# Designing a nanobody against a Bacillaceae NUDIX protein

The target is a NUDIX domain-containing protein from Bacillaceae.

Target sequence: MGYCEDIREMIGDSPLIIVRPSVAIINYKEEIFLSQNVDGIWTIPGGTLQLNESVEECITRIVFENIGINIKALKLFGVYSGQELINRVDERYHTVAIGYLCTEYEGEITPESNQGIEAGFFRFNQ

Starting nanobody (numbered sequentially, not by an antibody scheme): QVQLVESGGGLVQAGGSLRLSCAASGITFPELFMGWYRQAPGKERELVAGILVPLEKTYYADSVKGRFTISRDNAKNTVYLQMNSLKPEDTAVYYCAAYVVVFYPLVYWGQGTQVTVSS

The two are predicted to dock like this:
């Protein structure tokens, strides 16, 4: 049971601010890695920050667990917290997104190895 | 409101030079990637040159390496494409694009500027 689930039990449907580290993984072809979330939206990899980990540790853990690659370097590129970030599907959350860039990693991804989650590299103009 | 405004296109003879400019305004989030794309009649739009902004890392299509140079002026939020030794094959509409990534990529496009290289 995670931190956000514990807090949700305590506050019910009241709004909760969460921190979501995420990473734009760009391969040698200048394509960006996207995966399809449960709502059918294609997003960069990321997840909700848990207690006792840094944002970089969160990203490294999630990418390895869900995608199977080892991140070798991260570069912060932005922090996003404006009104446009409120999740219209679940308005109980206000997300602070912390975006990192990764161009150095080891391992390879196939769609079949993503545990049934659709994912792949896309050209920026797609 | 985001706007990308290209300028600097035109007609030039083979072997000549042009410098394209793209002034970006209204972007409230840091750009991840800025680039120049081109589309010739009957062809797909292709990336010509780009800058991965956080690392200031540049990319060039093989067809333009050594002839084209992309650069960025952070103070003006303007991207340039210096095009030297132009060939008829470089004839296309050139588009500036800016990528911002929050949950998913958002791409902003300019209206395009025509570059025509005569023999």
């Amino acid at each position: 049971m995670g931190y956000c689930e514990d807090i949700r039990e305590m506050i019910g449907d009241s709004p909760l601010i969460i921190v979501r580290p995420s990473v734009a993984i760009i391969n040698y072809k200048e394509e960006i890695f996207l995966s399809q979330n449960v709502d059918g939206i294609w997003t960069i990899p990321g997840g909700t920050l848990q207690l006792n980990e840094s944002v970089e540790e969160c990203i490294t853990r999630i990418v390895f667990e869900n995608i199977g690659i080892n991140i070798k370097a991260l570069k912060l590129f932005g922090v996003y917290s404006g009104q446009e970030l409120i999740n219209r599907v679940d308005e109980r959350y206000h997300t602070v997104a912390i975006g990192y860039l990764c161009t150095e990693y080891e391992g390879e991804i196939t769609p079949e190895s993503n545990q049934g989650i659709e994912a792949g590299f896309f050209r920026f103009n797609q | 409101q985001v706007q990308l405004v290209e300028s600097g296109g035109g007609l030039v003879q083979a072997g000549g030079s042009l410098r394209l400019s793209c002034a970006a305004s209204g972007i409230t989030f840091p750009e991840l990637f800025m680039g120049w794309y081109r589309q010739a009649p009957g062809k797909e739009r292709e990336l010509v040159a780009g800058i991965l902004v956080p690392l200031e890392k540049t990319y060039y299509a093989d067809s333009v390496k050594g002839r084209f140079t992309i650069s960025r002026d952070n103070a003006k939020n303007t991207v340039y494409l210096q095009m030297n030794s132009l060939k008829p094959e470089d004839t296309a509409v050139y588009y500036c694009a800016a990528y911002v990534v929050v949950f998913y990529p958002l791409v902003y496009w300019g209206q395009g500027t025509q570059v025509t290289v005569s023999s």

Nothing here has been measured in a lab: all structures and effects on binding are computed predictions.

1. What does Y99K do in the nanobody's CDR3? Result: The mutant ranks worse than the starting design, which stays as the parent sequence. Y99 rests against target F124 and hydrogen bonds to the backbone of target F124 and N125. The lysine mutant cannot be placed reliably on the target, perhaps because a flexible, charged chain is a poor substitute for that ring.

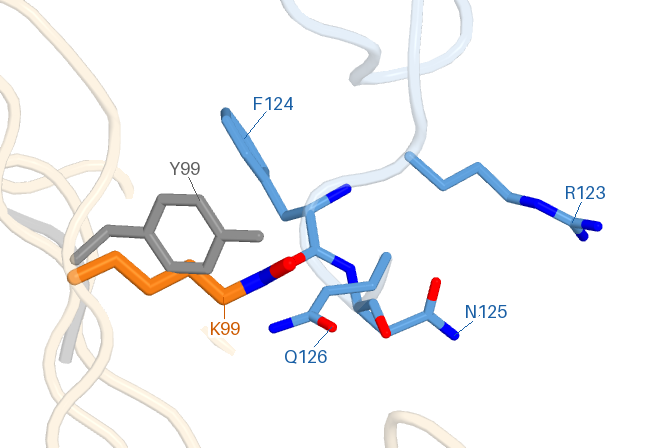
Y99K beside target F124 and N125, with the old side chain in gray, the new one in orange and target residues in blue. Throughout, dashed lines are the polar contacts of just the one model drawn; the discussion ignores those that don't recur across predictions.

2. How does L106E, farther along CDR3, fare? Result: It is predicted to boost binding and joins the parent sequence. Neither leucine nor glutamate touches the target consistently, so the contacts do not explain the gain. An exposed position may simply suit a charged side chain better than a greasy one.

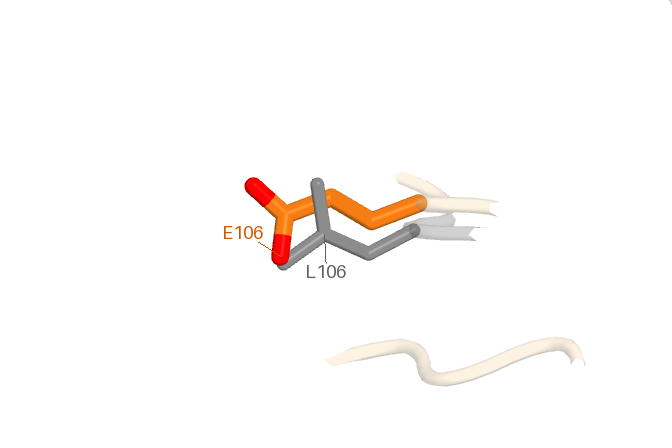
L106E, with no target residue near enough to draw.

3. What happens when CDR1 takes L32W+F33Y? Result: The pair ranks far worse and is dropped. In the parent sequence, L32 lies against target F77 and F33 against target F124, whereas the mutant has no dependable binding mode. A bulky indole or an added hydroxyl could disturb these nonpolar contacts, but their effects cannot be separated.

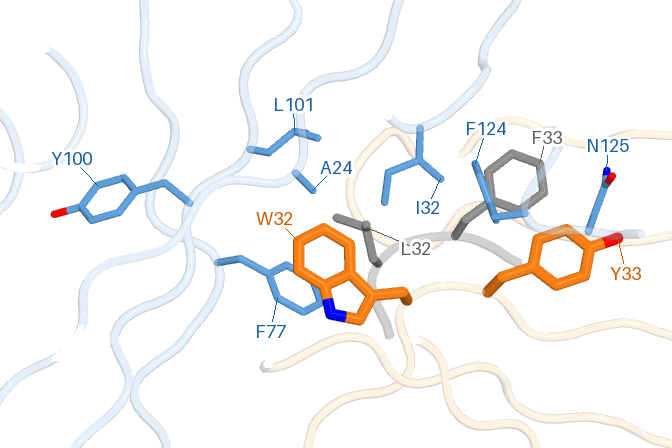
L32W+F33Y among target residues including I32, F77 and F124.

4. What about P54W in CDR2? Result: This substitution is computed to be strongly unfavorable. The compact proline sits against target F77 and L101, and with tryptophan no convincing complex emerges. The patch is hydrophobic, but it may lack room for so large and rigid a side chain.

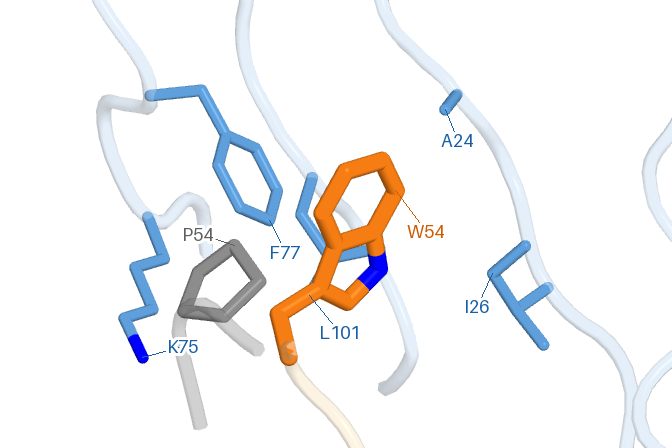
P54W near target K75, F77 and L101.

5. How does F33I+Y59F, spanning CDR1 and CDR2, compare? Result: It ranks far worse than the parent sequence. The nanobody shifts, taking position 33 from target F124 to T43 and position 59 from target E30 to L34. Binder L55 also loses target T103, and binder F103 loses target L85. The new contacts apparently fail to make up for the old arrangement, though neither substitution can be blamed alone.

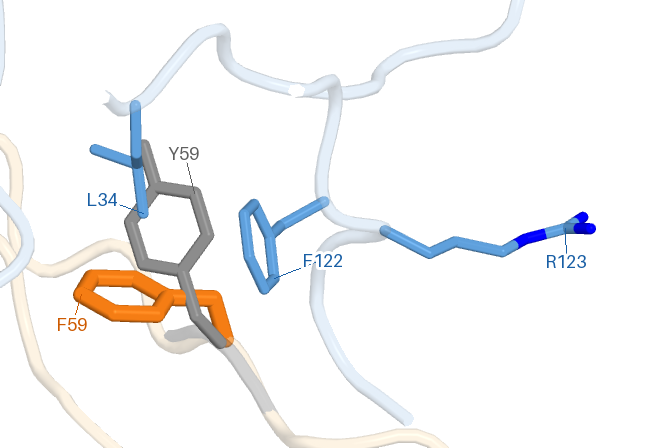
Y59F near target L34, F122 and R123, with the old binder overlaid on the new pose.

6. What comes of L52F in CDR2? Result: It is predicted to diminish binding sharply. L52 nestles against target I26 and L101, while the phenylalanine mutant finds no well-defined placement. Both side chains are hydrophobic, which suggests that size or shape is the problem.

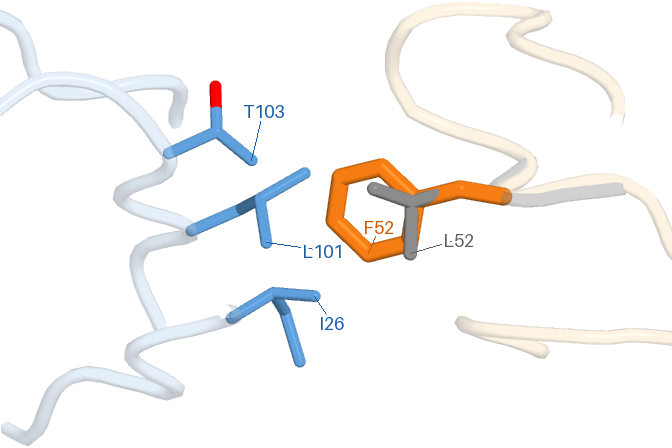
L52F overlaid on the earlier design's pose, near target I26, L101 and T103.

7. What if two prolines, in CDR2 and CDR3, change together as P54L+P105L? Result: The mutant ranks better, and both substitutions are carried forward. L54 keeps proline's contacts with target F77 and L101. L105 retains target L34 and adds both packing and a backbone-to-backbone hydrogen bond with target W42, plausibly because leucine has the backbone NH that proline lacks. Elsewhere, binder F29 gains target L85, binder P30 gains target F77, and binder L32 moves from target F77 to I32, while binder L52 and Y59 lose target L101 and E30, respectively. The credit belongs to the pair.

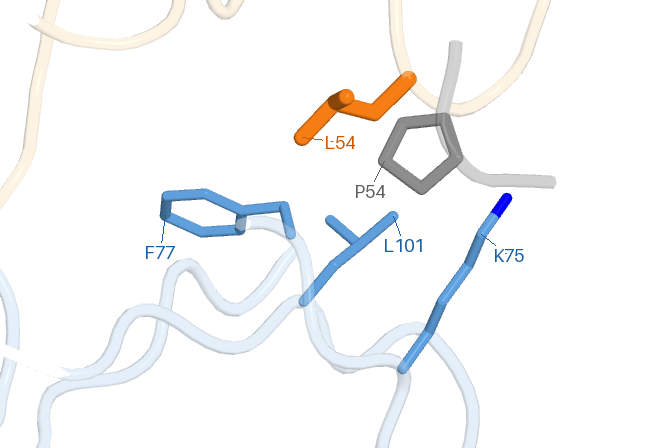
P54L beside target K75, F77 and L101.

8. How does a charge in CDR1, F33R, play out? Result: It is computed to be unfavorable, so F33 stays. Arginine still reaches target F124, but the surrounding contacts rearrange, with binder L52 losing target E30 and F124 and binder L32 returning to target F77. An aromatic ring is probably the better partner for the target's phenylalanine.

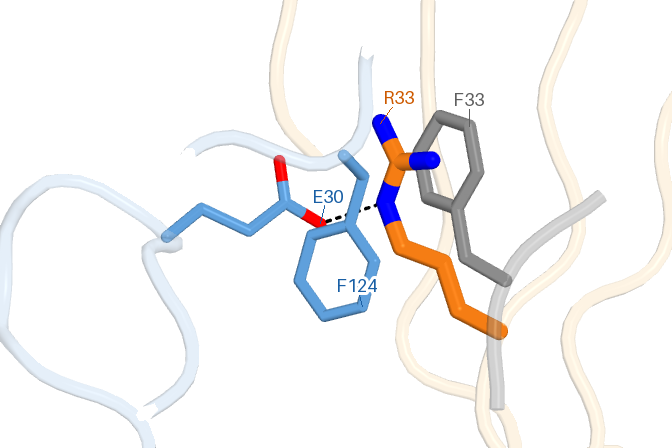
F33R with target E30 and F124.

9. What does F29T+Y99L do across CDR1 and CDR3? Result: Together they are predicted to diminish binding greatly. F29 lies against target Y80, E84 and L85, which the small threonine only grazes. L99 still meets target F124, but binder L55 loses target T103. Reduced packing at position 29 is a plausible cause, although removing either ring could matter.

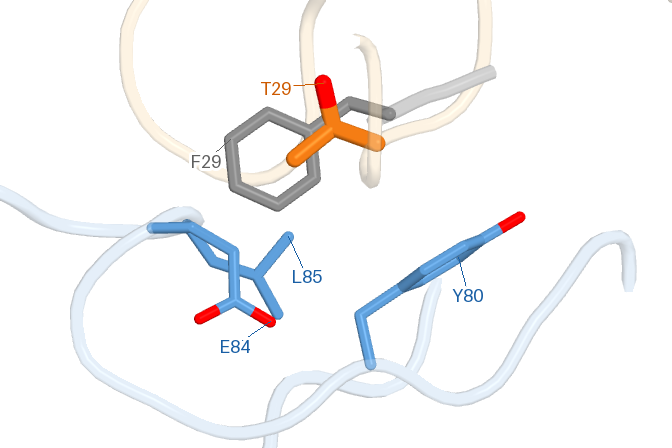
F29T facing target Y80, E84 and L85.

10. And F29I on its own? Result: It ranks about the same, and the parent sequence keeps F29. Isoleucine holds on to target Y80 and E84 but not L85, while binder P30 and L32 slip away from target F77 and I32, respectively. A sizable hydrophobic side chain seems sufficient here, even without a ring.

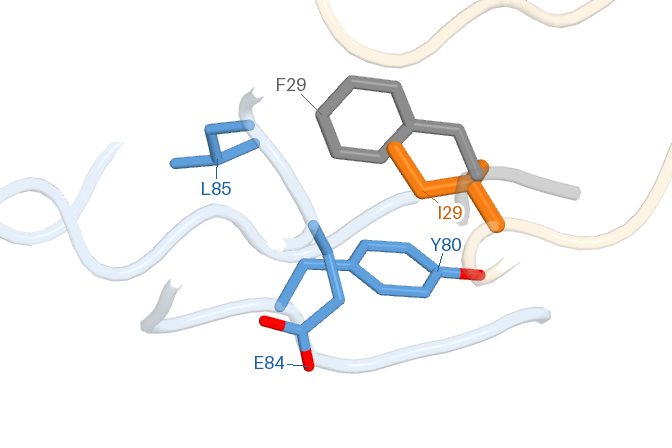
F29I facing target Y80, E84 and L85.

11. What is the effect of P30K in CDR1? Result: The substitution is computed to be favorable and enters the parent sequence. Proline touches target F77 and Y80, whereas lysine touches only F77 and forms no salt bridge. The contacts leave the gain unexplained, though a freer backbone or a more polar surface might contribute.

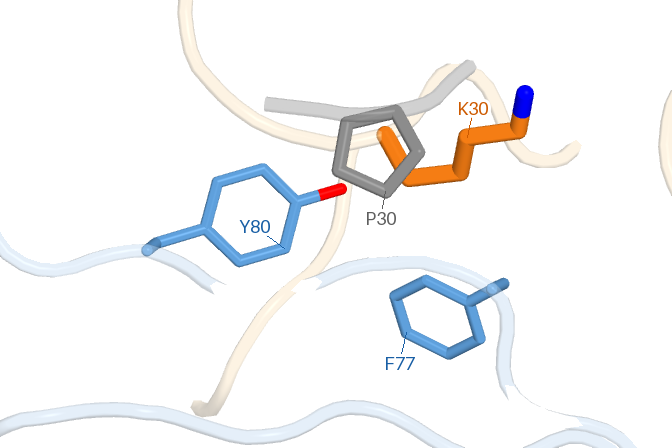
P30K next to target F77 and Y80.

12. How does the conservative CDR2 swap K57R turn out? Result: Predicted binding is essentially unchanged, and K57 stays. Lysine already forms a salt bridge with target E30. Arginine preserves it and adds some packing against the same residue, to no evident benefit.

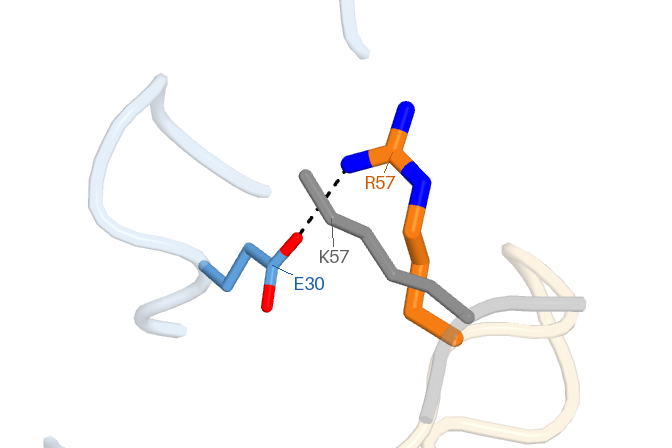
K57R beside target E30.

13. What if K57E reverses that charge? Result: The mutant ranks roughly level with the parent sequence and is not adopted. The salt bridge gives way to a negative charge close to target E30, while binder Y99 gains a hydrogen bond to the backbone of target F124. That bond may compensate, or the salt bridge may be worth little, as is common for pairs exposed to water.

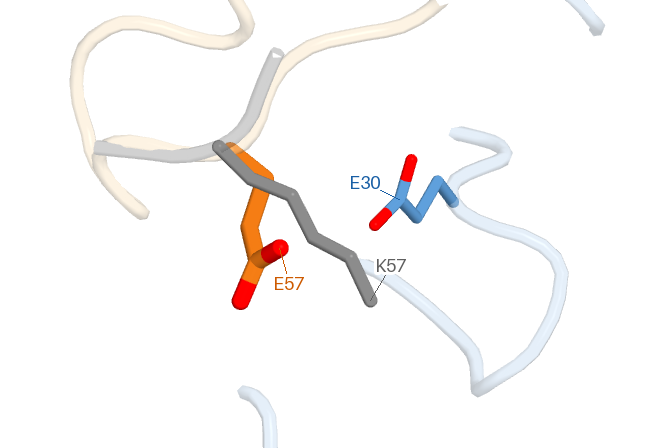
K57E beside target E30.

14. Where does E31I in CDR1 land? Result: It is computed to be about neutral, so E31 remains. Neither side chain has a lasting contact with the target. Changes elsewhere may cancel out: for example, binder Y37 picks up target N125, while binder K57 loses its salt bridge with target E30.

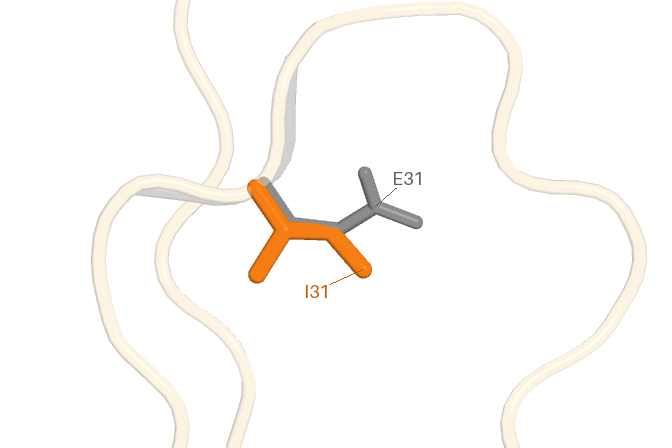
E31I, with no target residue close enough to show.

15. What happens when E106L restores the original CDR3 leucine? Result: The reversion ranks worse, and E106 is retained. Again, neither residue engages the target steadily. The preference for glutamate thus holds in two sequence backgrounds, with no direct contact to account for it.

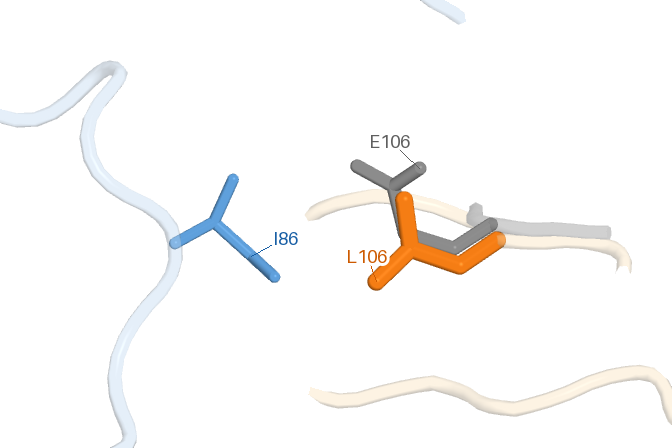
E106L with target I86.

16. How does L52R fare in CDR2? Result: It is predicted to diminish binding and is set aside. Leucine touches target I26, E30 and F124. Arginine forms a salt bridge with target E30 but gives up both hydrophobic partners. Taken with L52F, this suggests that the site prefers a nonpolar side chain of moderate size.

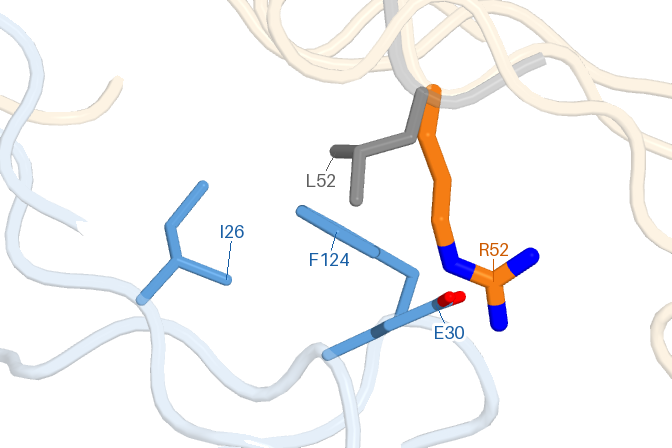
L52R among target I26, E30 and F124.

The best design overall is mutant 11, which carries P30K+P54L+P105L+L106E and ranks far better than the starting nanobody, with a confidently predicted interface.

Final sequence: QVQLVESGGGLVQAGGSLRLSCAASGITFKELFMGWYRQAPGKERELVAGILVLLEKTYYADSVKGRFTISRDNAKNTVYLQMNSLKPEDTAVYYCAAYVVVFYLEVYWGQGTQVTVSS

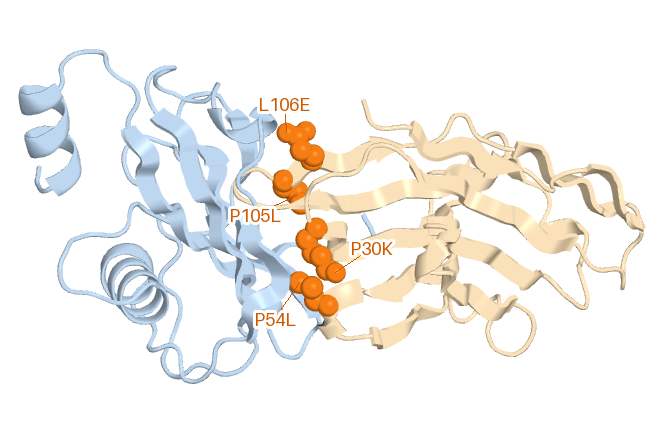
The final complex, with the target in pale blue, the binder in pale orange and the side chains of P30K+P54L+P105L+L106E as orange spheres.

So what does this target want from a binder? The predictions favor well-fitted hydrophobic contacts. Binder L32, F33, L52 and Y99 gather around target F124, with the original aromatics preferred at 33 and 99 and leucine at 52. Binder L54 covers target F77 and L101, while position 29 can meet target Y80 with either phenylalanine or isoleucine.

In CDR3, binder V102, F103 and L105 make backbone hydrogen bonds to target S22, I44 and W42, respectively, although positions 101 to 104 are never varied. The predictions favor leucines over prolines at 54 and 105 as a pair, along with lysine at 30 and glutamate at 106. The charge at binder position 57 seems to matter little.

The predictions argue against positive charges at binder positions 33, 52 and 99, and against bulky rings at 52 and 54. They also disfavor L32W+F33Y, F33I+Y59F and F29T+Y99L as combinations, and they favor keeping nonpolar packing over trading it for a salt bridge with target E30.